Side-chain replacements in an antibody Fv against a bacterial multiubiquitin domain-containing protein

Target, a multiubiquitin domain-containing protein: MPETETKESAEKRPHKFHIKIDRAEYTVTEKVMTGAELRHVPPMPIGADRDLFEVIPGKPDRLIGDTDGVEIHDGIRFFTAPRQINPGA

Starting Fv, with heavy and light chains each numbered sequentially: VH: EVQLVQSGAEVKEPGSSVKVSCKASGGTSSKDAISWVRQAPGQGLEWMGVIERSVDTTNYAQKFQGRVTITADESTTTVYMELSSLRSDDTALYYCARLDSKFSLSGHYQWFFDPWGQGTLVTVSS VL: AIRMTQSPSSLSASVGDRVTITCRASQSIGSRLNWYQQKPGKAPKVLIYGASNLESGVPSRFSGSGSGTDFTLTISRLQPEDFATYYCQQLFGRSFSFGGGTKVEIK

Every structure and every change in binding described here is a computed prediction, not a measurement.

1. Heavy phenylalanine 103 to tryptophan is paired with light phenylalanine 92 to valine. Phe103 rests against target Pro14 and Thr29, while Phe92 lies on target His40 and hydrogen bonds to it through its own backbone. The modelled interface deteriorates sharply, and the starting Fv remains the working design. No reliable pose emerges, so neither replacement can be singled out as the cause.

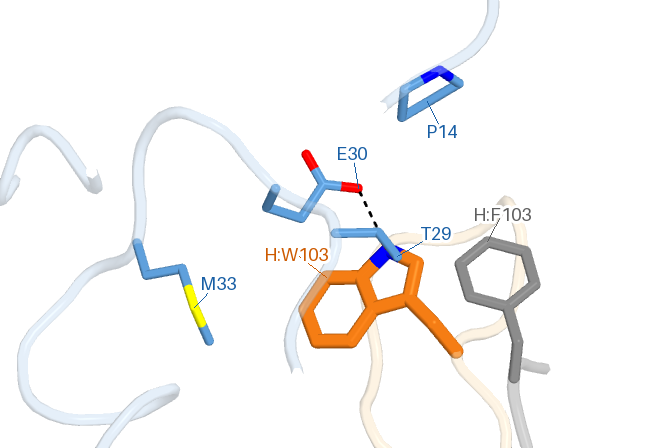
Heavy phenylalanine 103 to tryptophan near target Pro14, Thr29, Glu30 and Met33, with the old side chain gray, the new one orange and the target's residues blue. These views use one predicted model apiece and draw its polar contacts as dashes; only those that persist from model to model count as bonds in the text.

2. Two light-chain replacements go in together, arginine 32 to serine and arginine 94 to proline. Arg32 touches target His40; Arg94 lies along target Met44 and hydrogen bonds to the Pro45 backbone. The pair is predicted to bind far more weakly and is dropped. The complex cannot be placed with confidence. Lost packing or a proline-distorted loop could each be responsible.

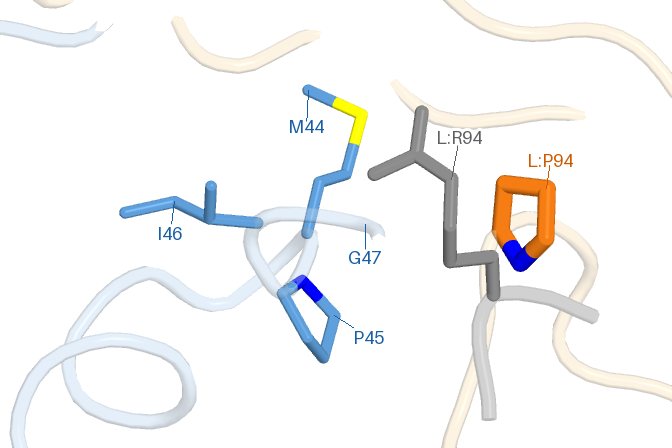
Light arginine 94 to proline, with target Met44, Pro45, Ile46 and Gly47.

3. Next is heavy tyrosine 109 to tryptophan, in CDR-H3, where the tyrosine leans on Thr27 of a target strand. The modelled interaction gets weaker, so tyrosine stays. Tryptophan keeps the Thr27 contact and reaches target Val28 as well, so the contacts alone do not explain the loss. The larger ring may simply fit this spot less comfortably.

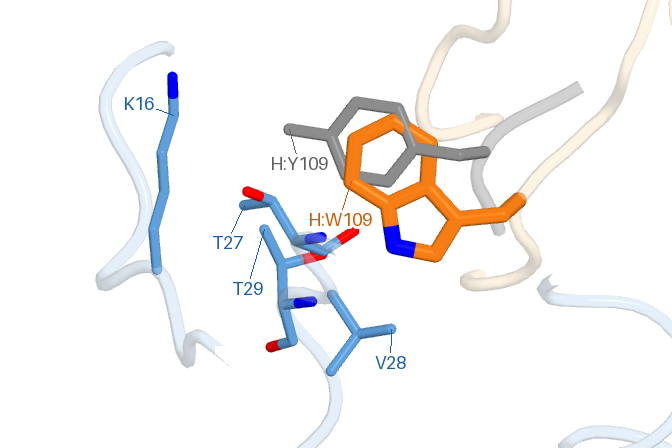
Heavy tyrosine 109 to tryptophan, with target Lys16, Thr27, Val28 and Thr29.

4. Light phenylalanine 96 to tryptophan enlarges a CDR-L3 ring that sits against target Met44 and Pro45. Predicted binding is much weaker, and the replacement is discarded. There is no trustworthy pose to inspect, but a plausible reading is that the space beside this target loop cannot take a double ring.

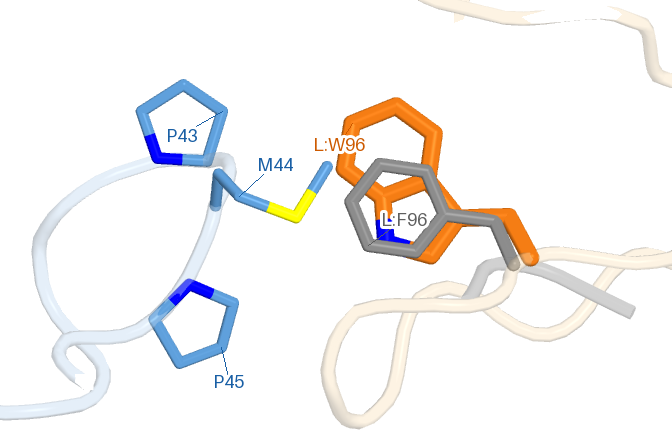
Light phenylalanine 96 to tryptophan, with target Pro43, Met44 and Pro45.

5. Heavy valine 50 to proline alters a CDR-H2 residue in contact with target Met44. The modelled interface deteriorates badly, leaving the working design unchanged. Again the binding arrangement is uncertain. Proline has no backbone NH and restricts the chain, so it may disturb the strand supporting this part of the site.

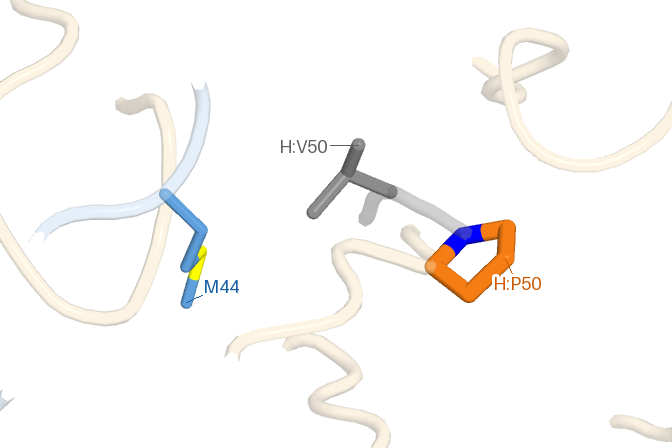
Heavy valine 50 to proline, with target Met44.

6. Light arginine 32 to tyrosine changes the CDR-L1 residue that meets His40 on the target's helix. The modelled interaction gets stronger, and this becomes the working design. Tyr32 still contacts His40, and heavy Tyr109 gains a contact with target Val41. A neutral aromatic ring is probably a better partner for histidine than a flexible, positively charged side chain.

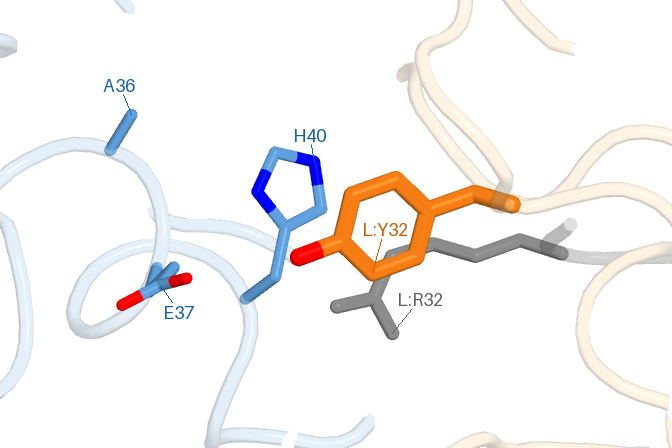
Light arginine 32 to tyrosine, with target Ala36, Glu37 and His40.

7. Light arginine 94 to tyrosine replaces the CDR-L3 side chain that runs along target Met44 and bonds to the Pro45 backbone. This variant is predicted to bind much more weakly, so arginine is retained. Tyrosine touches Pro45 but loses Met44 and the hydrogen bond, and heavy Tyr109 loses its bond to the target Thr27 backbone. That distant change suggests a stiff, bulky ring here disturbs the wider fit.

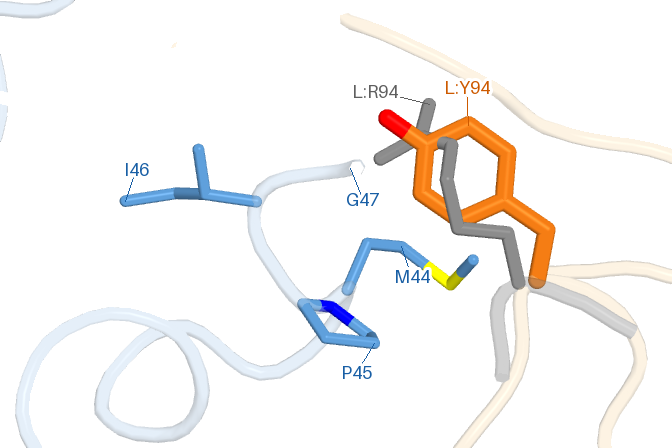
Light arginine 94 to tyrosine, with target Met44, Pro45, Ile46 and Gly47.

8. Light phenylalanine 96 to methionine puts a flexible chain where the ring meets target Met44 and Pro45. The modelled interaction is essentially unchanged, and the working design keeps phenylalanine. Methionine only grazes target Pro43 and Met44; heavy His108 picks up target Glu37, while heavy Tyr109 lets go of Val41. Taken with step 4, this suggests the position tolerates looser packing better than extra bulk.

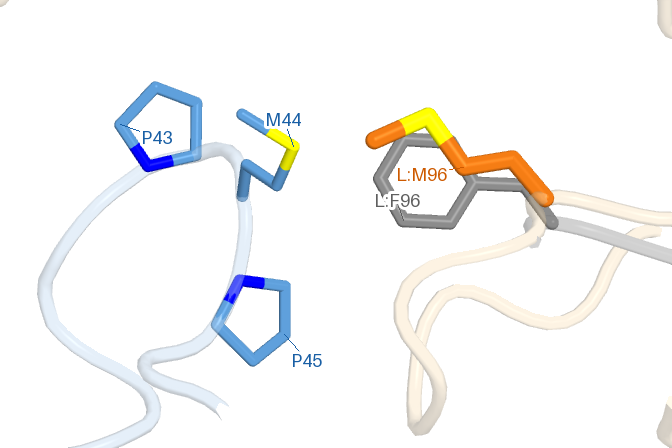
Light phenylalanine 96 to methionine, with target Pro43, Met44 and Pro45.

9. Two heavy-chain acids become amides: glutamate 52 to glutamine and aspartate 100 to asparagine. Glu52 rests on target Pro43, whereas Asp100 has no consistent contact with the target. The modelled interface improves, and both replacements are carried forward. Gln52 keeps Pro43 and adds a hydrogen bond to target Tyr26, while Asn100 remains out of contact. Heavy Phe103 gains target Pro14, and heavy Tyr109 loses both Val41 and its Thr27 backbone bond. The new bond or the removal of negative charge may help, but this step cannot divide the credit.

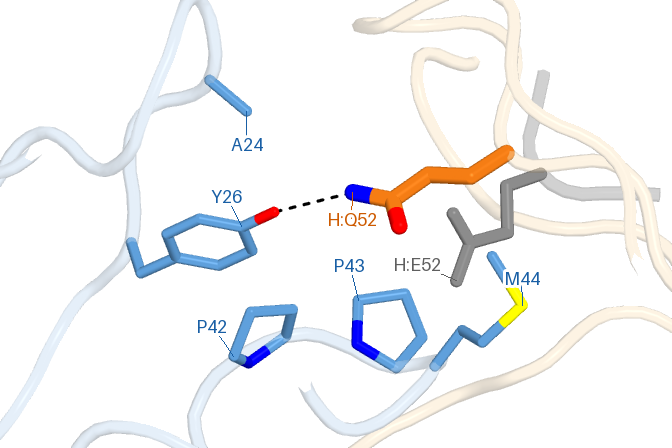
Heavy glutamate 52 to glutamine, with target Ala24, Tyr26, Pro42, Pro43 and Met44.

10. Heavy tryptophan 111 to arginine changes a CDR-H3 residue that nestles against target Tyr26, Pro42 and Pro43 and hydrogen bonds to the backbone of Val41 and Pro42. The modelled interaction gets far weaker, and tryptophan stays. Arginine preserves the backbone bonds and the Pro43 contact, but not the packing against Tyr26 and Pro42. The pose shifts, pulling heavy Ala33 off Pro43 and breaking the heavy Gln52 bond to Tyr26. Hydrogen bonds alone seem insufficient without the broad ring.

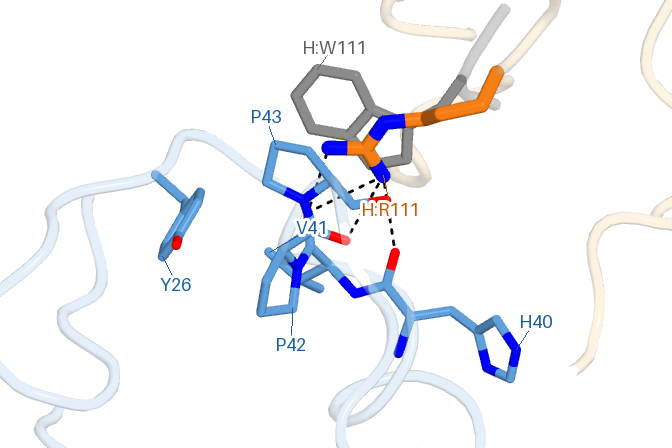
Heavy tryptophan 111 to arginine, with target Tyr26, His40, Val41, Pro42 and Pro43.

11. Light tyrosine 32 to arginine restores the original residue opposite target His40, which the tyrosine currently touches. Predicted binding drops steeply, so Tyr32 is kept. Arginine still reaches His40, and heavy Phe103 trades target Pro14 for Thr27. These modest changes hardly explain the size of the loss, but the direction agrees with step 6: the type of side chain facing His40 appears to matter.

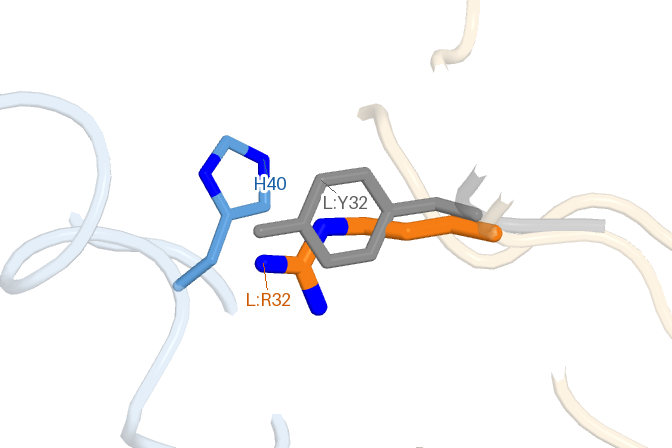
Light tyrosine 32 to arginine, with target His40.

12. Heavy glutamine 52 to isoleucine replaces the amide that bonds to target Tyr26 and sits against Pro43. The result is predicted to bind more weakly and is set aside. Isoleucine contacts Pro43 and Met44 but cannot hydrogen bond through its side chain. The added nonpolar contact apparently does not make up for the lost bond to Tyr26.

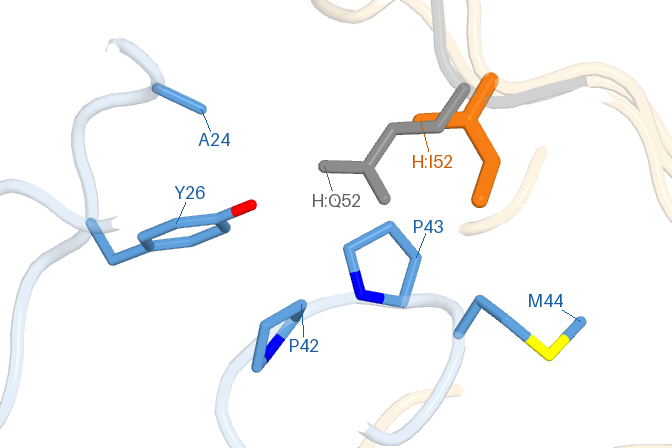
Heavy glutamine 52 to isoleucine, with target Ala24, Tyr26, Pro42, Pro43 and Met44.

13. Heavy threonine 57 to methionine lengthens a CDR-H2 side chain that only brushes target Met44. The modelled interface improves, and Met57 joins the working design. It now sits firmly against Met44, as does heavy framework Trp47. Heavy Asp56 forms a salt bridge with target Arg23, and light Arg94 reaches target Gly47. The longer nonpolar chain probably helps enclose the target's methionine.

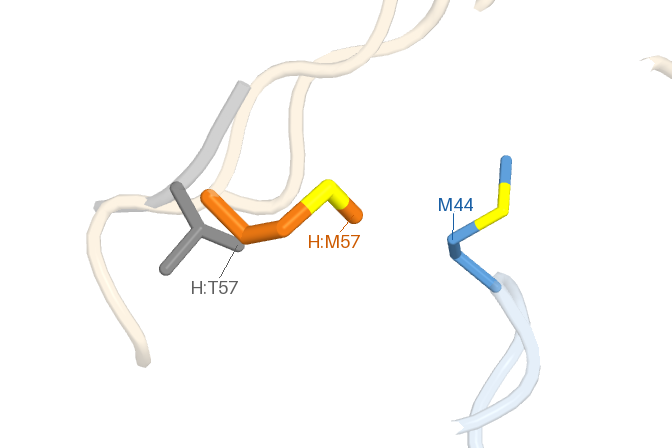
Heavy threonine 57 to methionine, with target Met44.

14. Heavy tyrosine 109 to isoleucine removes a ring now lying against target Thr27 and Thr29. This version is predicted to bind more tightly and becomes the working design. Ile109 contacts target Val41 instead, heavy Phe103 settles onto Thr27 and Val28, and heavy His108 loses some packing against Glu30. Together with step 3, this suggests that a compact side chain suits the position, perhaps by leaving room for Phe103 along the strand.

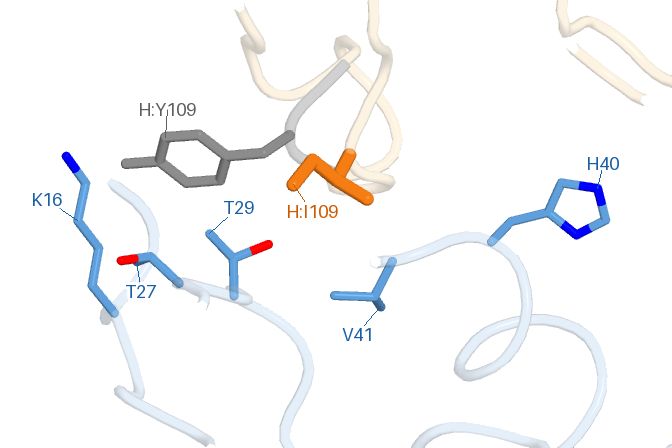
Heavy tyrosine 109 to isoleucine, with target Lys16, Thr27, Thr29, His40 and Val41.

15. Heavy methionine 57 to glutamate is combined with light arginine 94 to serine. Both old residues contact target Met44, and Arg94 also bonds to the Pro45 backbone. The modelled interaction holds roughly level, and neither replacement is adopted. Glu57 only skims Met44 and Ser94 makes no lasting contact. Heavy Trp47 and light Phe96 also lose Met44, and heavy Trp111 loses target Tyr26. In return, heavy Gln52 gains Met44 and heavy His108 bonds to target Glu37. Those gains may compensate, though the contacts do not fully explain the result.

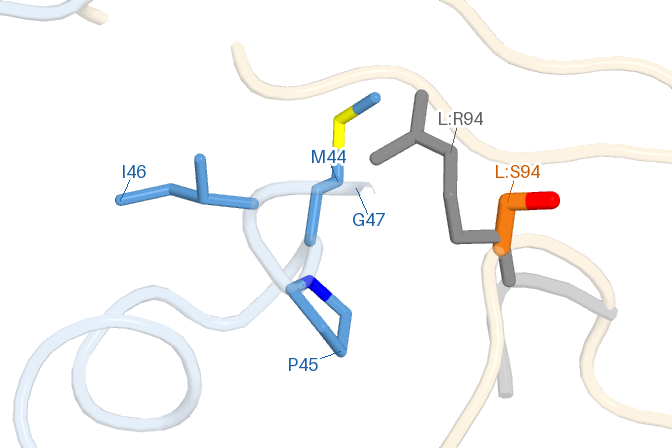
Light arginine 94 to serine, with target Met44, Pro45, Ile46 and Gly47.

16. Heavy tryptophan 111 to isoleucine comes with light arginine 94 to tyrosine. Trp111 covers target Tyr26, Pro42 and Pro43, Arg94 flanks Met44, and both bond to that loop's backbone. The modelled interface deteriorates severely, and the pair is rejected. No dependable pose is found. Either replacement could be responsible, given steps 7 and 10.

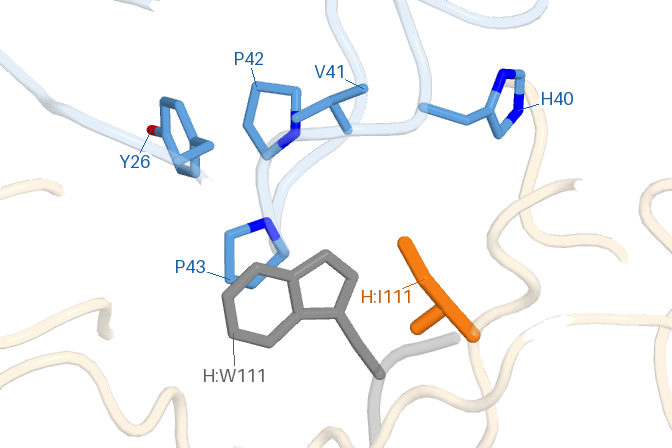
Heavy tryptophan 111 to isoleucine, with target Tyr26, His40, Val41, Pro42 and Pro43.

The best design overall is the one from step 14: VH: EVQLVQSGAEVKEPGSSVKVSCKASGGTSSKDAISWVRQAPGQGLEWMGVIQRSVDMTNYAQKFQGRVTITADESTTTVYMELSSLRSDDTALYYCARLNSKFSLSGHIQWFFDPWGQGTLVTVSS VL: AIRMTQSPSSLSASVGDRVTITCRASQSIGSYLNWYQQKPGKAPKVLIYGASNLESGVPSRFSGSGSGTDFTLTISRLQPEDFATYYCQQLFGRSFSFGGGTKVEIK

It carries light Tyr32 and heavy Gln52, Met57, Asn100 and Ile109. Its interface is modelled with confidence, and it is predicted to bind far more tightly than the starting Fv.

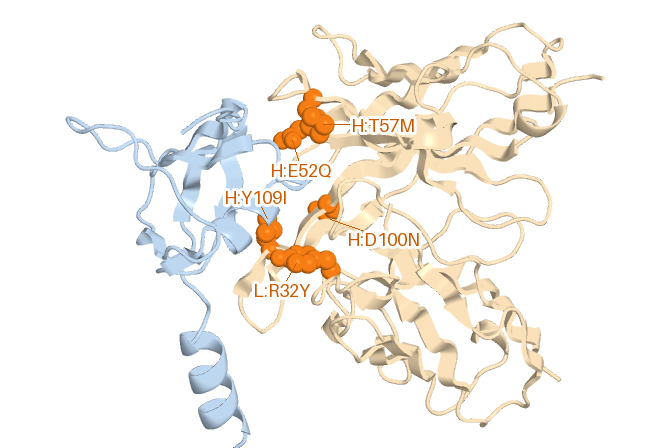
The whole final complex, with the target pale blue, the binder pale orange and the side chains that differ from the start as orange spheres.

The predictions favor a binder that grips the target from His40 through Pro45, with support along Tyr26 to Thr29. Heavy 111 is best left as tryptophan, which combines packing against the target's prolines with hydrogen bonds to its backbone. Target His40 prefers tyrosine to arginine at light 32, with light Phe92 alongside. Heavy 52 favors a neutral amide able to bond to target Tyr26, although its gain over glutamate is seen only together with heavy Asn100. Heavy 109 favors a compact hydrophobic residue against target Val41, with heavy Phe103 on the neighboring strand.

Around target Met44, the models favor nonpolar contact from heavy Met57 and light Phe96, but there is latitude: methionine at light 96 is tolerated, as is heavy Glu57 paired with light Ser94. They argue against tryptophan at light 96 or heavy 109, tyrosine at light 94, proline at heavy 50, arginine at heavy 111 and isoleucine at heavy 52.